Interviewer: What is the target?

Designer: It is a DUF3887 domain-containing protein from Halalkalibacter, possibly just one domain of it.

Interviewer: And the site? The binder is a 67-residue minibinder, and these are the sequences.

Target: MNMKKYVSVFAAGLIALMLASCGNEEGDAGNTEGVEEKERIAETFIQQLADGNYNEAREQFDETMREAISETELAQTWEEIELQLGAFIEYEYQSTEVEDGFTIVLLEGLFEGQDVILSVSINENDEISGFYIH

Starting binder: DLFEEFFPNYPNHAYFFPYFVKEMKKAVEEGKGKEDLERIYERYKEAAGEGSILLEAVYPVMLREIQ

Predicted starting complex, target first:
């Protein structure tokens, strides 16, 4: 009785079936792999700002962003945004665009006084490379 | 357009934040005054168009650093 042998053949067959689905993702040329992770990074970043976790938010920056703004300046900028728009309430995911190796995540930002579009750009190394508010 | 001159493949204005802040801070470090900061701000505002909420938030923060 060769139960171990039988089980091994079964598992190998399942792995082969999983590999057969590789043909579709190749049609997503560009930076589609890991898009869900980048969307999570963008959402986490906005929540970190809203929670006052500016050091953690800044740690997600690429070198250009990190060199540009200190933790204190990031905090002051977010506080100024809230002075202009009212207190942040929540975000809602809107869309994701991939362009030139960047993933651009758009979140609707709900503030007490105004709704805005928060744009977070993320590079291929999962680092925040840009931030903008419409 | 100043922004497109620096970043010809820039897909949107998401990069305003790092470059606007860096240019403002460089001016502060060089001992430039309020008039110089205003000139930088006006260039970025022109490039971004109206309704640039992020630039409108950052500018007062930078002005406080020279006062």
């Amino acid at each position: 009785m060769n139960m171990k042998k039988y089980v091994s053949v079964f598992a190998a067959g399942l792995i082969a079936l999983m590999l057969a689905s590789c043909g579709n993702e190749e049609g997503d040329a560009g930076n589609t792999e890991g898009v869900e992770e980048k969307e999570r990074i963008a959402e986490t970043f906005i929540q970190q700002l809203a929670d006052g976790n500016y050091n953690e938010a800044r740690e997600q920056f690429d070198e250009t962003m990190r060199e540009a703004i200190s933790e204190t300046e990031l905090a002051q900028t977010w506080e100024e945004i809230e002075l202009q728009l009212g207190a942040f309430i929540e975000y809602e995911y809107q869309s994701t665009e991939v362009e030139d190796g960047f993933t651009i995540v758009l979140l609707e930002g709900l503030f007490e006084g105004q709704d805005v579009i928060l744009s977070v750009s993320i590079n291929e190394n999962d680092e925040i490379s840009g931030f903008y508010i419409h | 357009d100043l922004f497109e001159e620096f970043f010809p493949n820039y897909p949107n204005h998401a990069y305003f934040f790092p470059y606007f802040v860096k240019e403002m801070k460089k001016a502060v470090e060089e001992g430039k005054g309020k008039e110089d900061l205003e000139r930088i701000y006006e260039r970025y505002k022109e490039a971004a168009g109206e309704g640039s909420i992020l630039l409108e938030a950052v500018y007062p923060v930078m002005l406080r650093e020279i006062q």

Designer: The binder's second and fourth helices meet a surface formed by the target's helical stretch from T64 to L85 and neighboring strands, including S129 to H134. All structures and binding effects here are model predictions, so experiments might show otherwise.

Interviewer: What happens with the binder mutations L54M and E56L together?

Designer: L54 rests against target F131, Y132 and I133, while E56 makes a backbone hydrogen bond with target Q84. The pair is predicted to be damaging, and the binder's placement becomes uncertain. Either mutation could be responsible. The starting design remains the incumbent, our best so far.

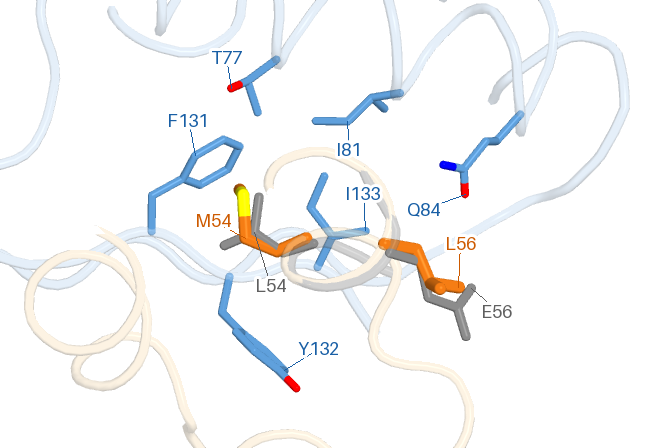
L54M and E56L near target Q84, F131, Y132 and I133, with old side chains gray, new ones orange and target residues blue. Each close-up shows one of several predicted models, with close polar atoms joined by dashes; the text goes by what most predictions agree on, which may be fewer bonds.

Interviewer: What about V61T?

Designer: V61 leans on target Q76. The mutation is predicted to be harmful. Threonine only grazes Q76; it is similar in size to valine, but its hydroxyl probably suits this contact less than a methyl does.

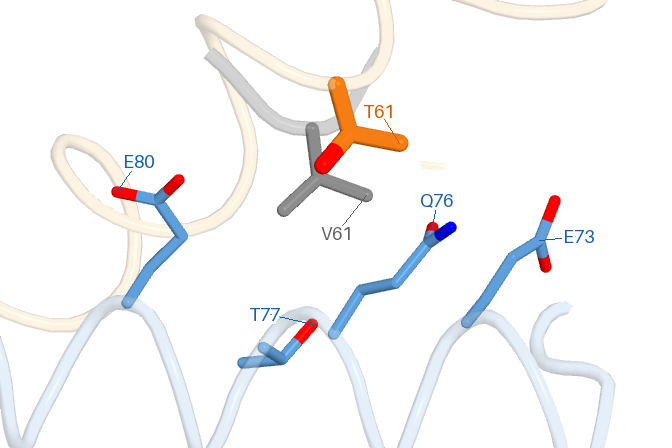
V61T beside target E73, Q76, T77 and E80.

Interviewer: And H13K?

Designer: H13 lies against target Y132. Lysine is predicted to be highly advantageous, and this design becomes the incumbent. K13 keeps that contact and binder A14 gains one with target F131, though the binder loses touch with target E99 at P11 and with A68 at V21. A positive charge may suit this acidic target, but the contacts don't explain so large a gain.

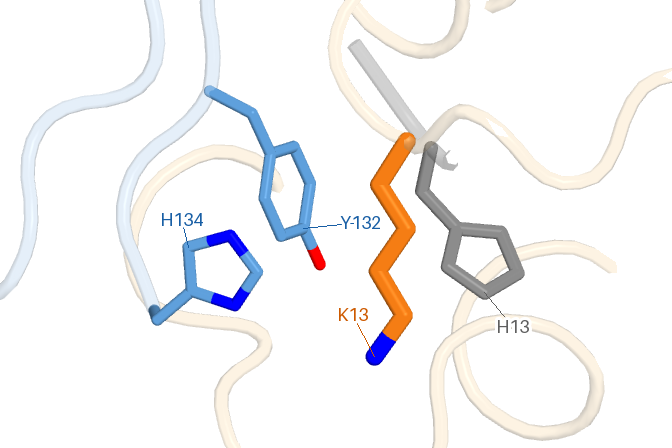
H13K beside target Y132 and H134.

Interviewer: How do S52R and I53H fare together?

Designer: In the incumbent, S52 brushes target Y132 and I133, while I53 nestles among target L85, V116, I133 and H134. This design is predicted to be very damaging. The binder shifts, and H53 hydrogen-bonds to target Q114 but leaves L85 and V116. R52 only skims I133, and binder L54 loses target Y132. Lost hydrophobic packing is a plausible cause, though neither mutation is isolated.

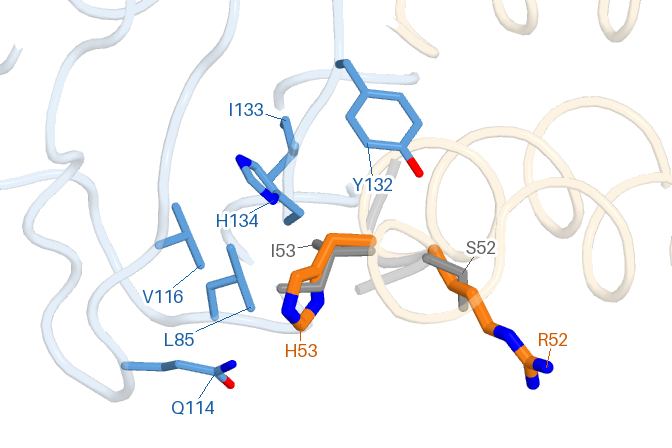
S52R and I53H near target L85, Q114, V116, Y132, I133 and H134.

Interviewer: What does Y15L do?

Designer: Y15 sits against target F102 and S129. Leucine is predicted to be harmful. It reaches both, but binder F16 loses target Y132, and binder F17 loses target L74 and T77. The ring may help seat the whole helix.

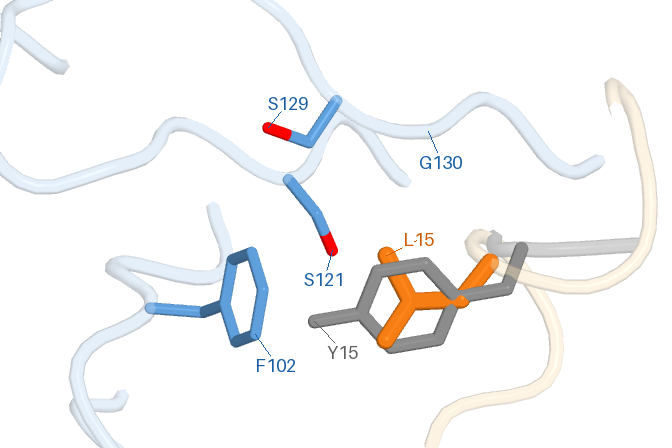
Y15L near target F102, S121, S129 and G130.

Interviewer: And V61G?

Designer: This replaces the valine touching target Q76, and is predicted to be damaging. Glycine makes no lasting contact, and binder I53, L54 and E56 lose their links to target V116, I133 and Q84, respectively. As with threonine, valine's nonpolar contact seems to be missed, and glycine may also loosen the helix.

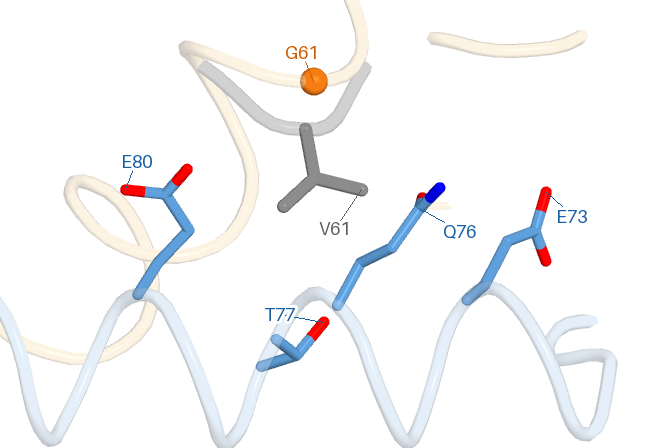
V61G beside target E73, Q76, T77 and E80.

Interviewer: What about Y15V?

Designer: The tyrosine against target F102 and S129 gives way to valine, which is predicted to be severely harmful. V15 hardly reaches those residues or target G130. Binder F16 and F17 lose the same contacts as with leucine, and gains elsewhere, including a salt bridge from binder K22 to target E67, don't compensate. Valine is probably too short, and it favors helices less than leucine does.

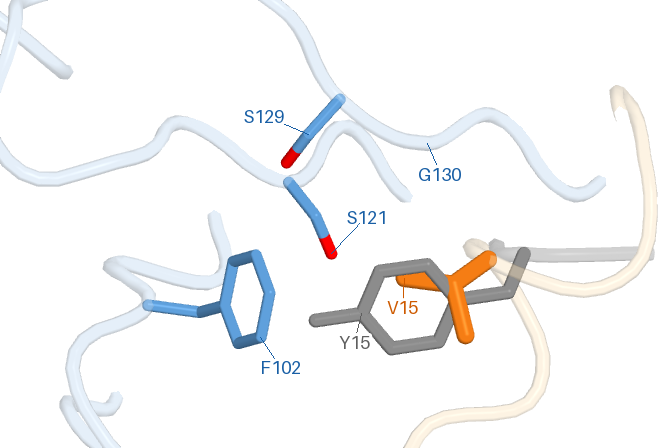
Y15V near target F102, S121, S129 and G130.

Interviewer: How does L54Y fare?

Designer: L54 fits against target F131, Y132 and I133. Tyrosine is predicted to be very damaging, leaving no reliable binding arrangement to inspect. My inference is that the space suits leucine's shape and cannot take a bulky ring with a polar tip.

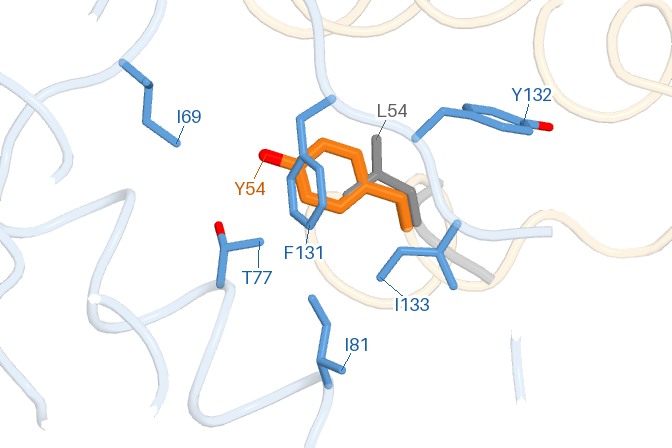
L54Y near target I69, T77, I81, F131, Y132 and I133.

Interviewer: What of A14V with K25E?

Designer: A14 touches target G130 and F131, with a backbone-to-backbone hydrogen bond to F131. K25 forms a salt bridge with target E73 and a hydrogen bond to the target's A68 backbone. The combination is predicted to be harmful. V14 contacts target F102, S121 and S129 instead, without the backbone bond, while E25 puts a negative charge near E73. Either the displacement or the repulsion could account for it.

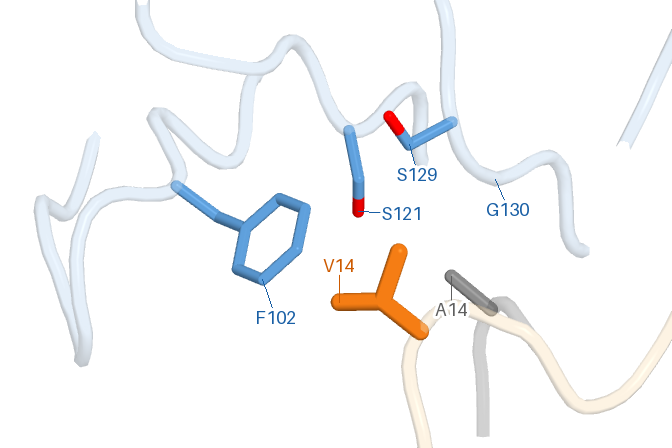
A14V near target F102, S121, S129 and G130, with the old binder superimposed on the new pose.

Interviewer: And F17L?

Designer: F17 is surrounded by target M65, I69, L74, T77 and F131. The smaller residue is predicted to be damaging. Leucine keeps M65, I69 and F131 but misses L74 and T77, which suggests that this largely hydrophobic pocket needs the ring's full reach.

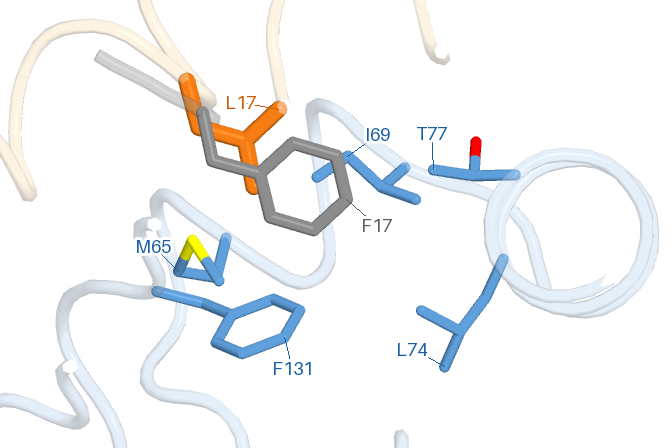
F17L among target M65, I69, L74, T77 and F131.

Interviewer: What happens with P11N and K13A?

Designer: P11 just brushes target E99, and K13 rests on target Y132. Together the mutations are predicted to be harmful. N11 has no persistent contact, A13 scarcely meets Y132, and binder N12 loses target I104. Losing lysine's long chain could matter, as could losing proline's rigidity in the loop.

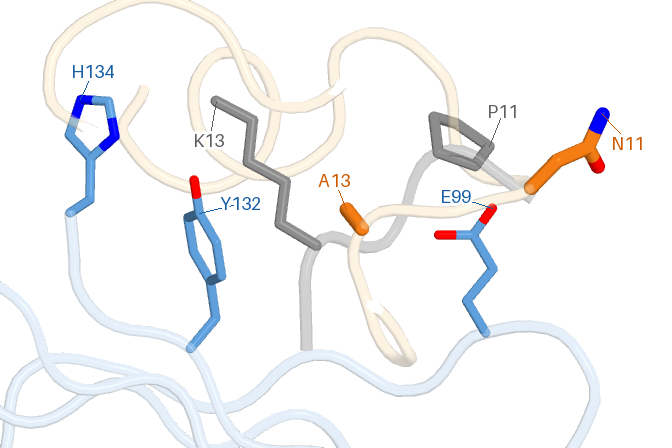
P11N and K13A near target E99, Y132 and H134.

Interviewer: And F16Y with S52Y?

Designer: F16 contacts target Y132, and S52 lightly touches target Y132 and I133. The design is predicted to be strongly damaging. Y16 retains Y132 and Y52 only grazes I133. Despite gains elsewhere, binder F17 loses target L74 and T77. The added bulk may unseat the binder, but I can't assign that to either tyrosine.

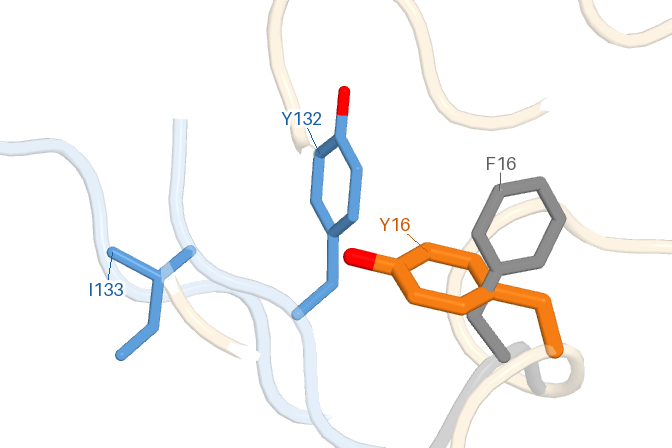
F16Y near target Y132 and I133.

Interviewer: What does N12D do?

Designer: N12 lies against target I104. Aspartate is predicted to be harmful. It holds no contact with the target, and binder F17 and I53 lose target T77 and V116, respectively. A negative charge may be unwelcome beside hydrophobic I104 and acidic E99.

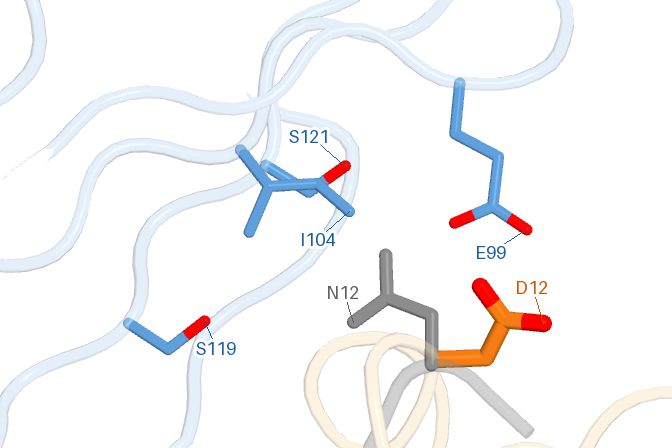
N12D near target E99, I104, S119 and S121.

Interviewer: How about F16Y with R64K?

Designer: F16 touches target Y132, and R64 forms a salt bridge with target E80. This pairing is predicted to be damaging. Neither new residue stays in contact with the target, and binder F17 loses target L74, T77 and F131. Lysine may lack arginine's reach, but F16Y appears in both this design and the damaging one with S52Y, so it could contribute.

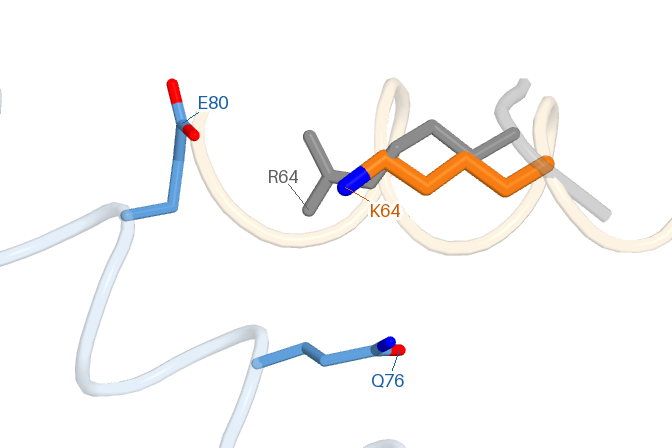
R64K near target Q76 and E80.

Interviewer: And A14E with M62F?

Designer: A14 contacts target G130 and F131 and makes the backbone bond to F131, while M62 touches target E73. The pair is predicted to be advantageous, and this design takes over as the incumbent. E14 keeps alanine's contacts, reaches target S121 and adds a hydrogen bond to target S119. F62 still meets E73, though binder N12 loses target I104. Glutamate's reach toward the serines is an appealing explanation, but phenylalanine's broader surface may also help.

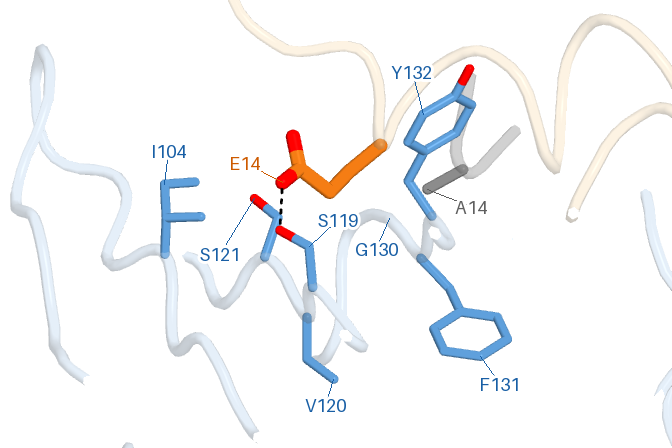
A14E near target S119, S121, G130 and F131.

Interviewer: What about Y15F?

Designer: Y15 still lies against target F102 and S129. Removing its hydroxyl is predicted to be tolerated, with no clear gain, so the incumbent stays. F15 keeps both contacts, though binder I53 loses target V116. Set beside leucine and valine, this suggests that the ring is what matters.

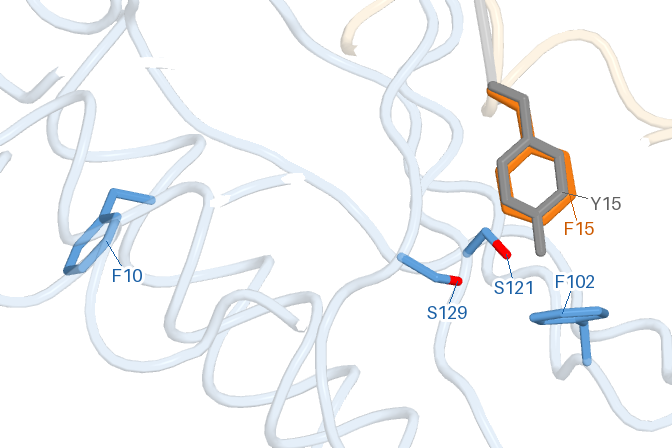
Y15F near target F102, S121 and S129.

Interviewer: And F6Y?

Designer: F6, in the binder's first helix, makes no sustained contact with the target. Tyrosine is predicted to be harmless but no improvement, so it isn't kept. It also stays off the target, which probably explains the indifference.

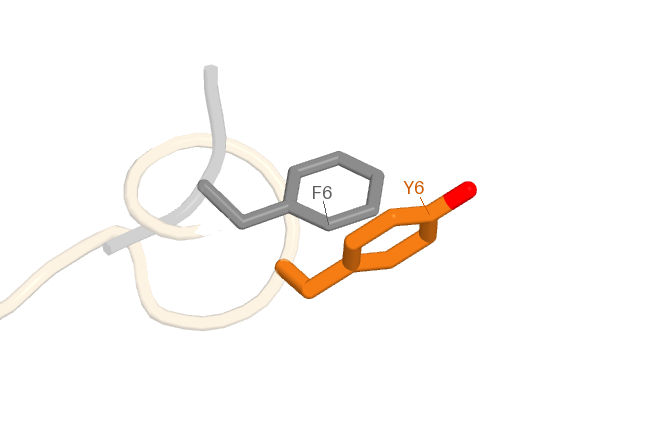
F6Y, with the old binder superimposed on the new pose and no target residue close enough to draw.

Interviewer: Which design comes out best overall?

Designer: The one carrying H13K, A14E and M62F. It is predicted to be highly advantageous relative to the start, and its interface is modelled with confidence.

Final binder: DLFEEFFPNYPNKEYFFPYFVKEMKKAVEEGKGKEDLERIYERYKEAAGEGSILLEAVYPVFLREIQ

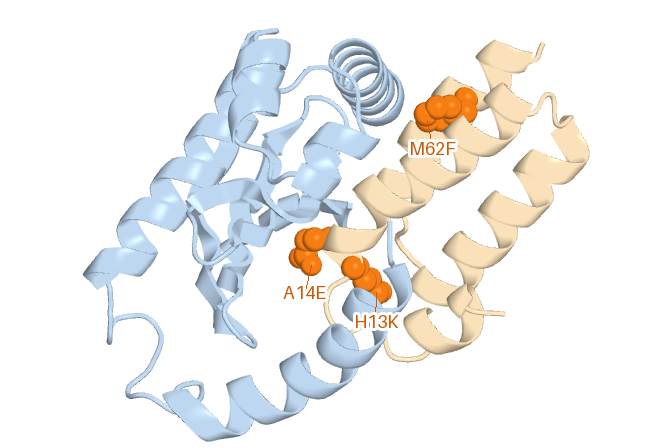
The final complex, with the target pale blue, the binder pale orange and the side chains changed by H13K, A14E and M62F as orange spheres.

Interviewer: So what does this target want from a binder?

Designer: On the binder's second helix, the predictions favor lysine at 13 against target Y132, an aromatic ring at 15 against target F102, and phenylalanine at 17 filling the pocket around target M65, I69 and L74. On the fourth helix, they favor leucine at 54 against target F131 to I133, and valine at 61 beside target Q76.

Other preferences rest on paired mutations and are less certain. E14, which bonds to target S119 and the F131 backbone, is favored together with F62. Binder F16 and I53 seem worth keeping for their packing, as do K25 and R64 for their salt bridges to target E73 and E80.

The predictions argue against smaller aliphatic residues at 15 or 17, tyrosine at 54, threonine or glycine at 61, and aspartate at 12. More tentatively, they discourage a bulky residue at 52 or a negative charge at 25, facing the target's E73.